# Reading a nanobody's interface with a PIN family protein

The starting design was a 112-residue nanobody (VHH) modelled against a putative toxin component of a toxin-antitoxin system, a PIN family protein from a Gemmatimonadota bacterium.

Target: MSTDRVPRLVLDTNLFVGWIFRPQAPAPARILRDWSAGRLRVCTSPAVLREVRATLGRLPATALRRDVIFELLENPDVTEVLEEVADSGWRCADPEDDKFLHLALAAEADALLTSDRALLAVHDFPVPVLKSGQWLRESRRRTE

Starting design: EVQLVESGGGLVQAGGSLRLSCVASGITIRRSLLAWYRQPPGNERDWVATIFLRITAYADSVKGRFTVSRDNAKNTLYLQMNSLEPEDTATYYCWDLFNSIWGQGTLVTVSS

Predicted complex (target, then binder):
């Protein structure tokens, strides 16, 4: 069986917010670099995209960095949009974030990347829920 | 390793034109988020222009006069600067955001 397929990730909206305000922060910048290069595939949904548009649209004076993120999200070579995502039955402490759990399962994601405590606290979730830095440290073994 | 090397700077009279080049190695610029910045003497480094995939963007002070472009086959970023004015005098740097790498810079001096 092949073990060299491109990792499939679900990204929390706040990863984009973090990159917009601190674009040189190592972990988010490395994720966007790998995403742009096609070394990872981002999975999203209409519900998640609506949240991303709303959240990034409220940020001050960052139109260019928002455009970079949407250019990646709209690129089918590196981003997959799952048009129908079933309610998985999984919940986190913040109901507005349940859609990331549903998406991660539907996409058969290798990880959900977030710094949100509500998502990180979900016990026994079948998809690893990790901070960006943790993902990068764990994935480094495969590229080195 | 990733390296960015600028060239094409020099002395030019007001109203003139220059084309700056930034040759990249260790990366493929087609998928990079690249920008030009400039640092006027005694001042902060200011954003000039950005290119990423289909996106180009410019600082208000250079719109209509400067054009950013790239040649993927040569792995080179360009800045075409027209209608130069003395306030464009600066050291110009190319920047790769995803790798957090600056070039060494190339000096542009615009005389009146």

Numbering runs sequentially along each chain, not by an antibody scheme. The nanobody sat on a mostly helical surface, with CDR1 touching target Trp19, Ser36, Ala37 and Val68. CDR2 lay along the helix bearing Leu64, Asp67, Val68, Glu71 and Leu72, while CDR3 reached Trp19, Pro23, Gln24, Leu32 and Arg33.

All structures and outcomes here came from computation, not from laboratory measurement. Each candidate carried mutations of the binder and was compared with the baseline, the best design up to that point.

## Around target Trp19 and Val68

Following Leu33→Trp in CDR1, predicted binding was reduced. Leu33 had nestled against target Trp19 and Val68, and the candidate could not be placed reliably. An indole ring may have been too bulky for that space.

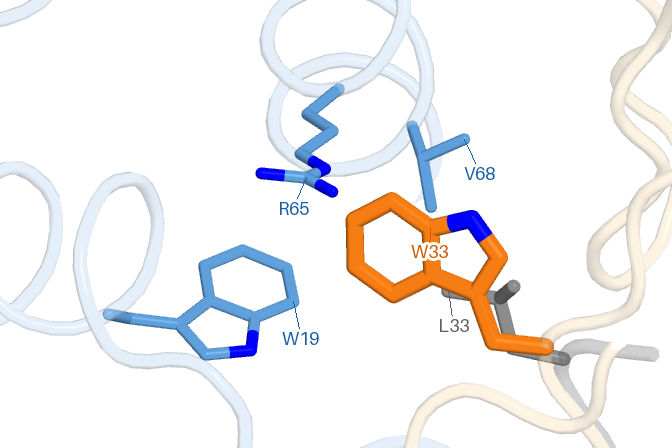
Leu33→Trp near target Trp19 and Val68, with the old side chain gray, the new one orange and target residues blue. In every panel, a dashed line is a polar contact in that particular model; the discussion ignores those that don't recur across predictions.

Phe52→Tyr with Ile55→Val, both in CDR2, lowered predicted affinity. Phe52 had touched target Ser36, Val68, Glu71 and Leu72, and Ile55 had touched Asp67, Val68 and Glu71. No dependable pose emerged. Either burying a hydroxyl or removing a methyl could have harmed this snug patch.

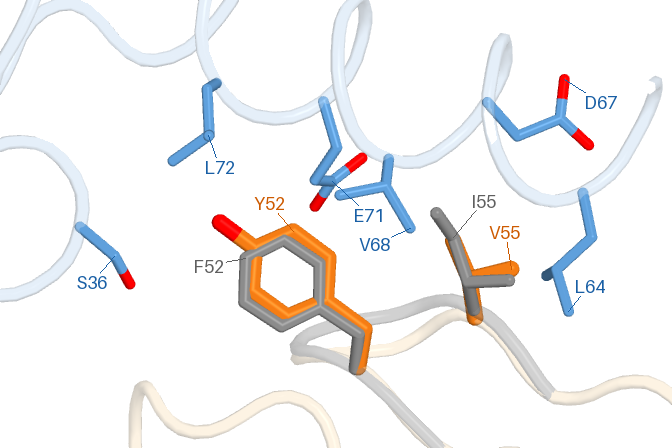
Phe52→Tyr and Ile55→Val, overlaid on the earlier pose, near target Val68, Glu71 and Leu72.

The candidate combining Leu33→His with Leu97→Asn in CDR3 was expected to bind more weakly. Both leucines had rested on target Trp19, with Leu97 also meeting Pro23. The new arrangement was uncertain. Two polar replacements may have stripped too much nonpolar cover from the tryptophan, though their effects could not be separated.

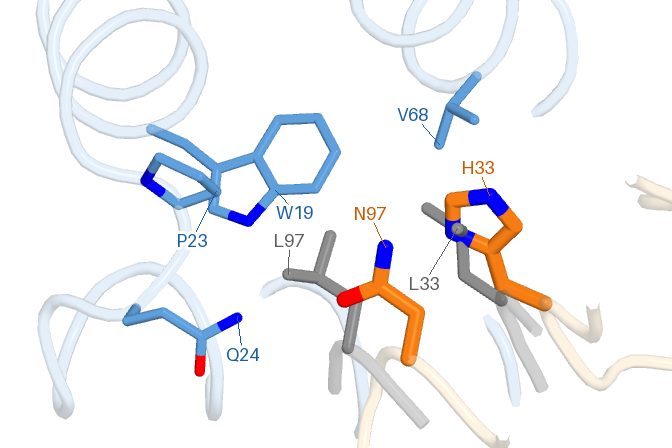
Leu33→His and Leu97→Asn near target Trp19, Pro23 and Val68.

## CDR2 along the helix

With Phe52→Arg and Arg54→Tyr, modelled engagement of the target waned. The pair put a charge where a ring had met target Val68 and Leu72, and removed Arg54's salt bridge to Glu71. Without a trustworthy pose, neither mutation could be singled out.

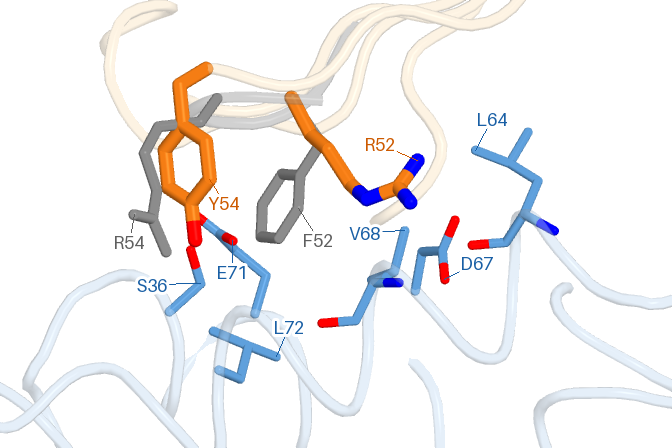
Phe52→Arg and Arg54→Tyr, overlaid on the earlier pose, near target Val68, Glu71 and Leu72.

With Thr50→Leu applied, computed binding was reduced. Thr50 had leaned on target Leu64, a seemingly reasonable partner for leucine, yet the candidate found no well-defined placement. The contacts did not explain why.

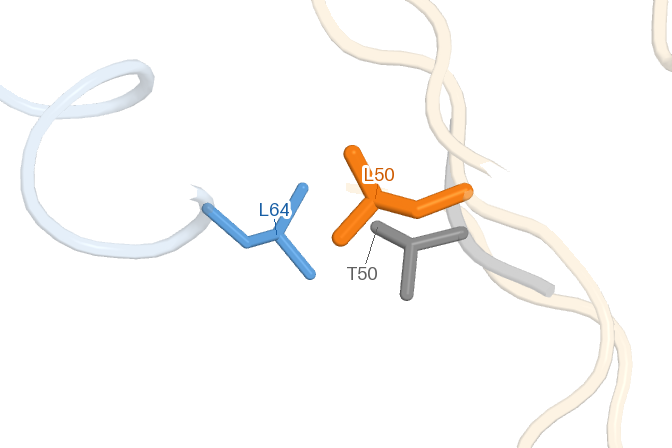
Thr50→Leu beside target Leu64.

For Arg54→Glu, the predicted strength of binding shrank. The mutation replaced the salt bridge partner of target Glu71 with another acid, and the pose became unreliable. Repulsion between like charges was a plausible cause.

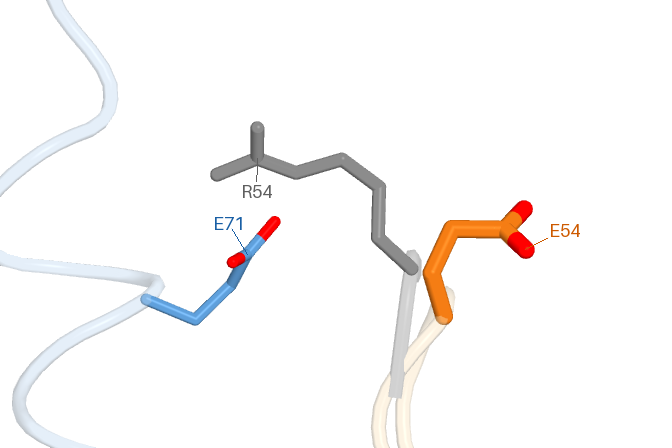
Arg54→Glu beside target Glu71.

Following Ala57→Leu, modelled binding weakened. The alanine's methyl group had touched target Leu64, whereas the leucine candidate had no convincing fit. There may have been little room for a longer side chain.

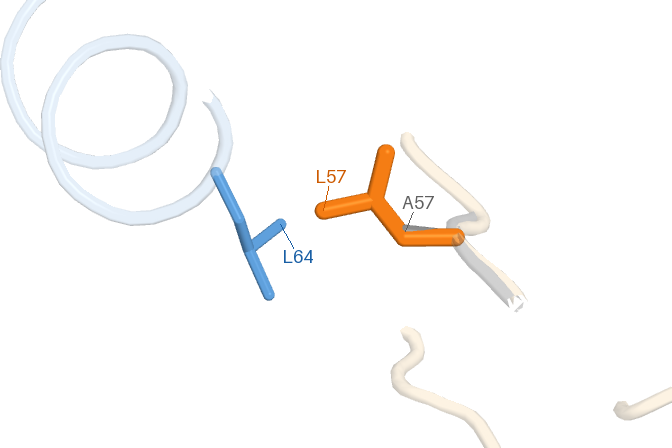
Ala57→Leu, overlaid on the earlier pose, beside target Leu64.

## The flanking loops and the CDR2 contact

Arg31→Phe in CDR1, together with Phe98→Asp in CDR3, lowered predicted affinity. Arg31 had contacted target Ser36 and Ala37, with its backbone hydrogen-bonded to Ser36. Phe98 had covered Leu32 and Arg33. The complex was poorly defined. Aspartate would make a poor substitute against leucine, but the new ring at 31 could also have been responsible.

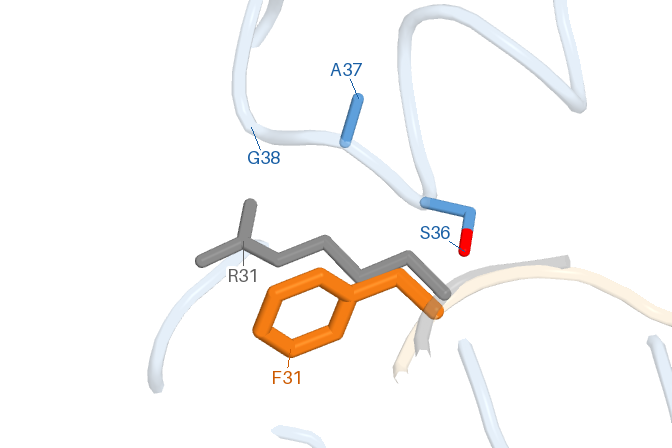
Arg31→Phe, overlaid on the earlier pose, near target Ser36 and Ala37.

The candidate with Ile55→Leu and, in CDR3, Ser100→Leu was expected to bind much more strongly. Leu55 kept target Asp67 and Val68 but no longer touched Glu71. Leu100 settled against Gln24, which serine had only grazed. Better shape matching at either site could have accounted for the gain, and both mutations entered the baseline.

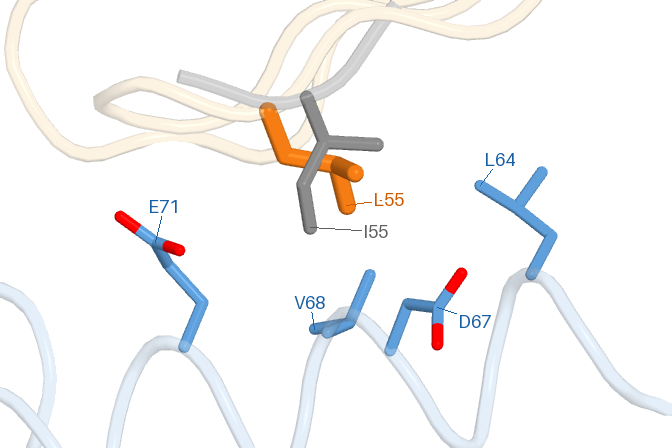
Ile55→Leu near target Asp67, Val68 and Glu71.

With Ala57→Ile, modelled engagement waned sharply. In this baseline Ala57 only brushed target Leu64, yet isoleucine left no credible pose. As with leucine, crowding was a likely explanation: a light contact need not mean spare room.

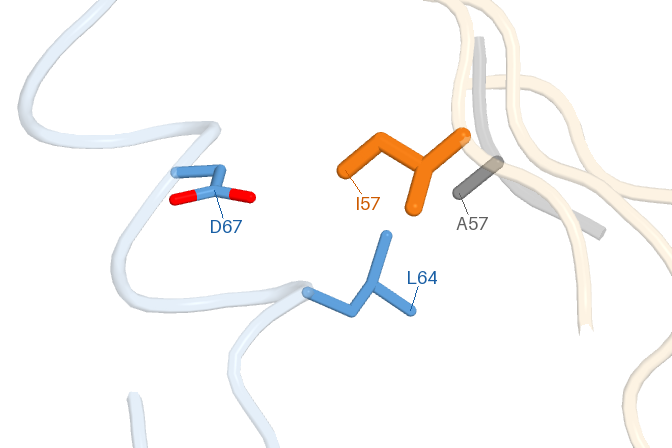
Ala57→Ile near target Leu64 and Asp67.

## Around target Ser36

With Arg31→Met and the reversion Leu55→Ile applied, predicted binding was reduced. Met31 kept its backbone hydrogen bond to target Ser36, but lost the Ala37 contact and a second hydrogen bond that arginine had made to Ser36's backbone. Ile55 regained Glu71. Elsewhere, binder Asn99 gained packing against Arg33, while framework Trp47 lost Leu64. Either mutation could have caused the decline.

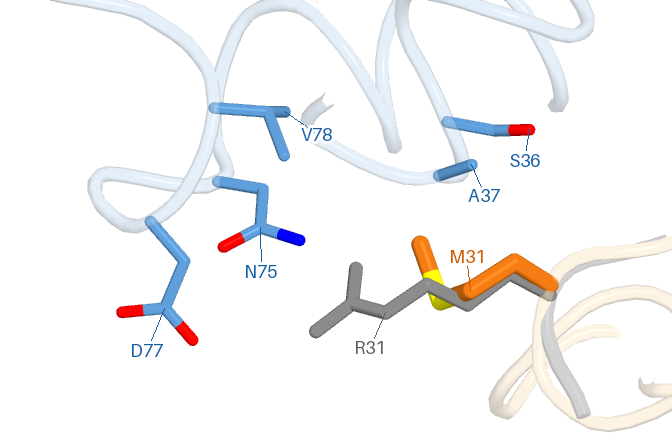
Arg31→Met near target Ser36 and Ala37.

For Arg31→Thr, the computed strength of binding grew greatly, and this candidate became the baseline. Threonine also gave up the second hydrogen bond, but kept its own backbone bond to target Ser36 and touched both Ser36 and Ala37. No contact was added to explain the gain. Perhaps a compact side chain fitted these small residues with less flexibility to lose on binding.

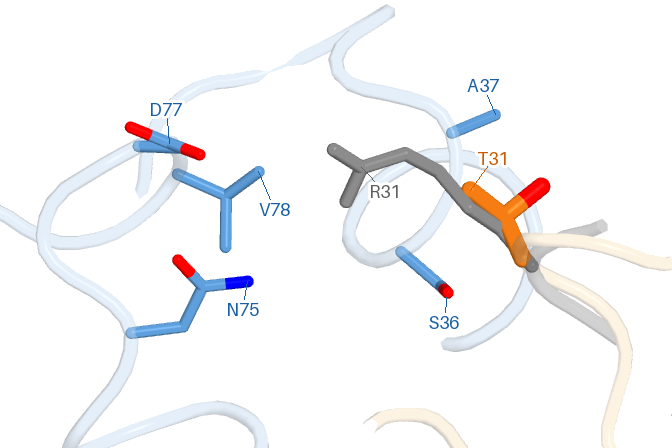
Arg31→Thr near target Ser36 and Ala37.

## CDR3 and the edges of the interface

Following Leu97→Gln, predicted binding was enhanced, and the mutation was carried forward. Leucine's packing on target Trp19 and Pro23 gave way to a hydrogen bond with the Pro23 backbone. Glutamine's amide may have suited this loop edge. The earlier asparagine was shorter and had come with Leu33→His, so that result had not ruled out polar residues here.

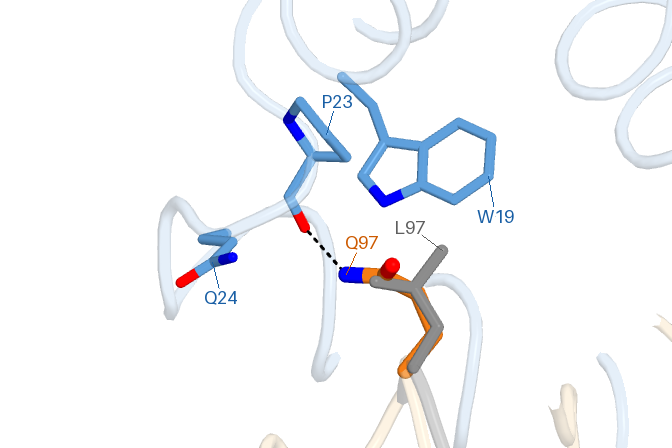
Leu97→Gln near target Trp19, Pro23 and Gln24.

Arg54→Phe kept predicted affinity about level, and the baseline retained arginine. The salt bridge to target Glu71 was exchanged for packing against that residue, while binder Leu100 picked up Pro26. The bridge thus appeared dispensable in this background, consistent with the earlier glutamate having suffered from repulsion.

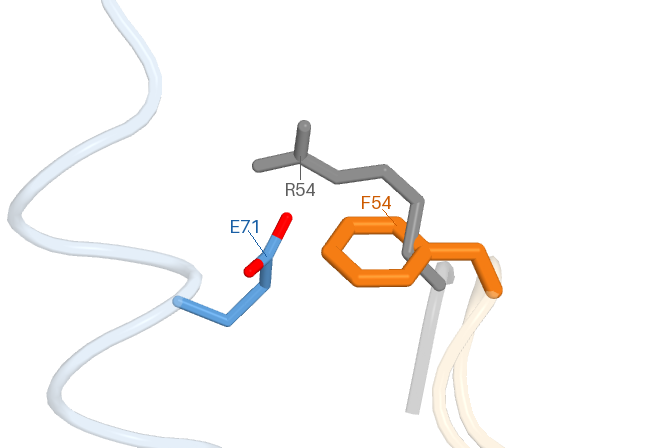
Arg54→Phe beside target Glu71.

The candidate with Thr50→Leu and Asn99→Gln was expected to bind on par with the baseline, and neither mutation was kept. Leu50 touched target Leu64 as threonine had. Gln99 preserved the hydrogen bond to Arg33 and added packing against it. Since Thr50→Leu alone had hurt the starting design, either the changed background tolerated it or Gln99 offset its cost.

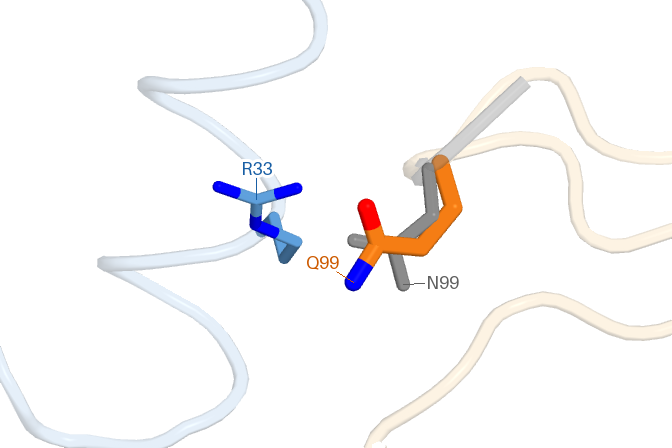
Asn99→Gln beside target Arg33.

With Ser32→Ala in CDR1 and Leu100→Gln, modelled engagement intensified, and both were kept. Position 32 made no consistent target contact before or after, and Gln100 lay against target Gln24 as leucine had. Binder Phe98 gained Trp19, while Gln97 lost its hydrogen bond to Pro23. A small shift of the loops may have helped, but neither mutation could be credited alone.

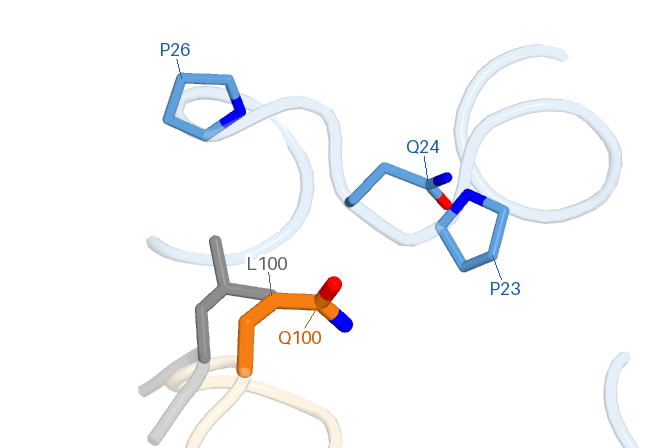
Leu100→Gln near target Pro23, Gln24 and Pro26.

## What the target asks of a binder

That candidate was the best overall, with a confidently modelled interface and much stronger predicted binding than the start. It carried Arg31→Thr, Ser32→Ala, Ile55→Leu, Leu97→Gln and Ser100→Gln.

Final design: EVQLVESGGGLVQAGGSLRLSCVASGITIRTALLAWYRQPPGNERDWVATIFLRLTAYADSVKGRFTVSRDNAKNTLYLQMNSLEPEDTATYYCWDQFNQIWGQGTLVTVSS

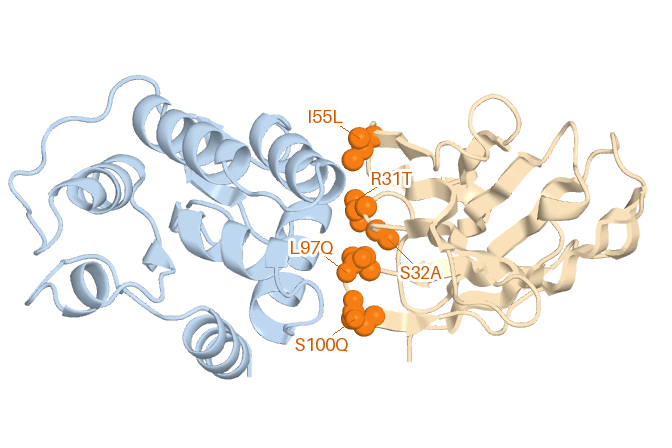
The whole final complex, with the target pale blue, the binder pale orange and side chains that differ from the start as orange spheres.

The predictions favored a nonpolar core: binder Leu33 against target Trp19 and Val68, Phe52 against Val68 and Leu72, Leu55 against Asp67 and Val68, and Phe98 across Trp19, Leu32 and Arg33. Support for the two phenylalanines and Leu55 came only from paired mutations. Near target Leu64, which binder Trp47 and Thr50 touched, a small residue was preferred at 57, and leucine at 50 offered no advantage.

Around that core, the predictions favored compact threonine at 31 against target Ser36 and Ala37, and glutamine at 97, although its hydrogen bond did not persist. They accepted an amide at 99 facing Arg33, leucine or glutamine at 100 against Gln24, and arginine or phenylalanine at 54 beside Glu71. They argued against tryptophan at 33, larger branched side chains at 57, an acid facing Glu71 and, more tentatively, polar or charged replacements in the core.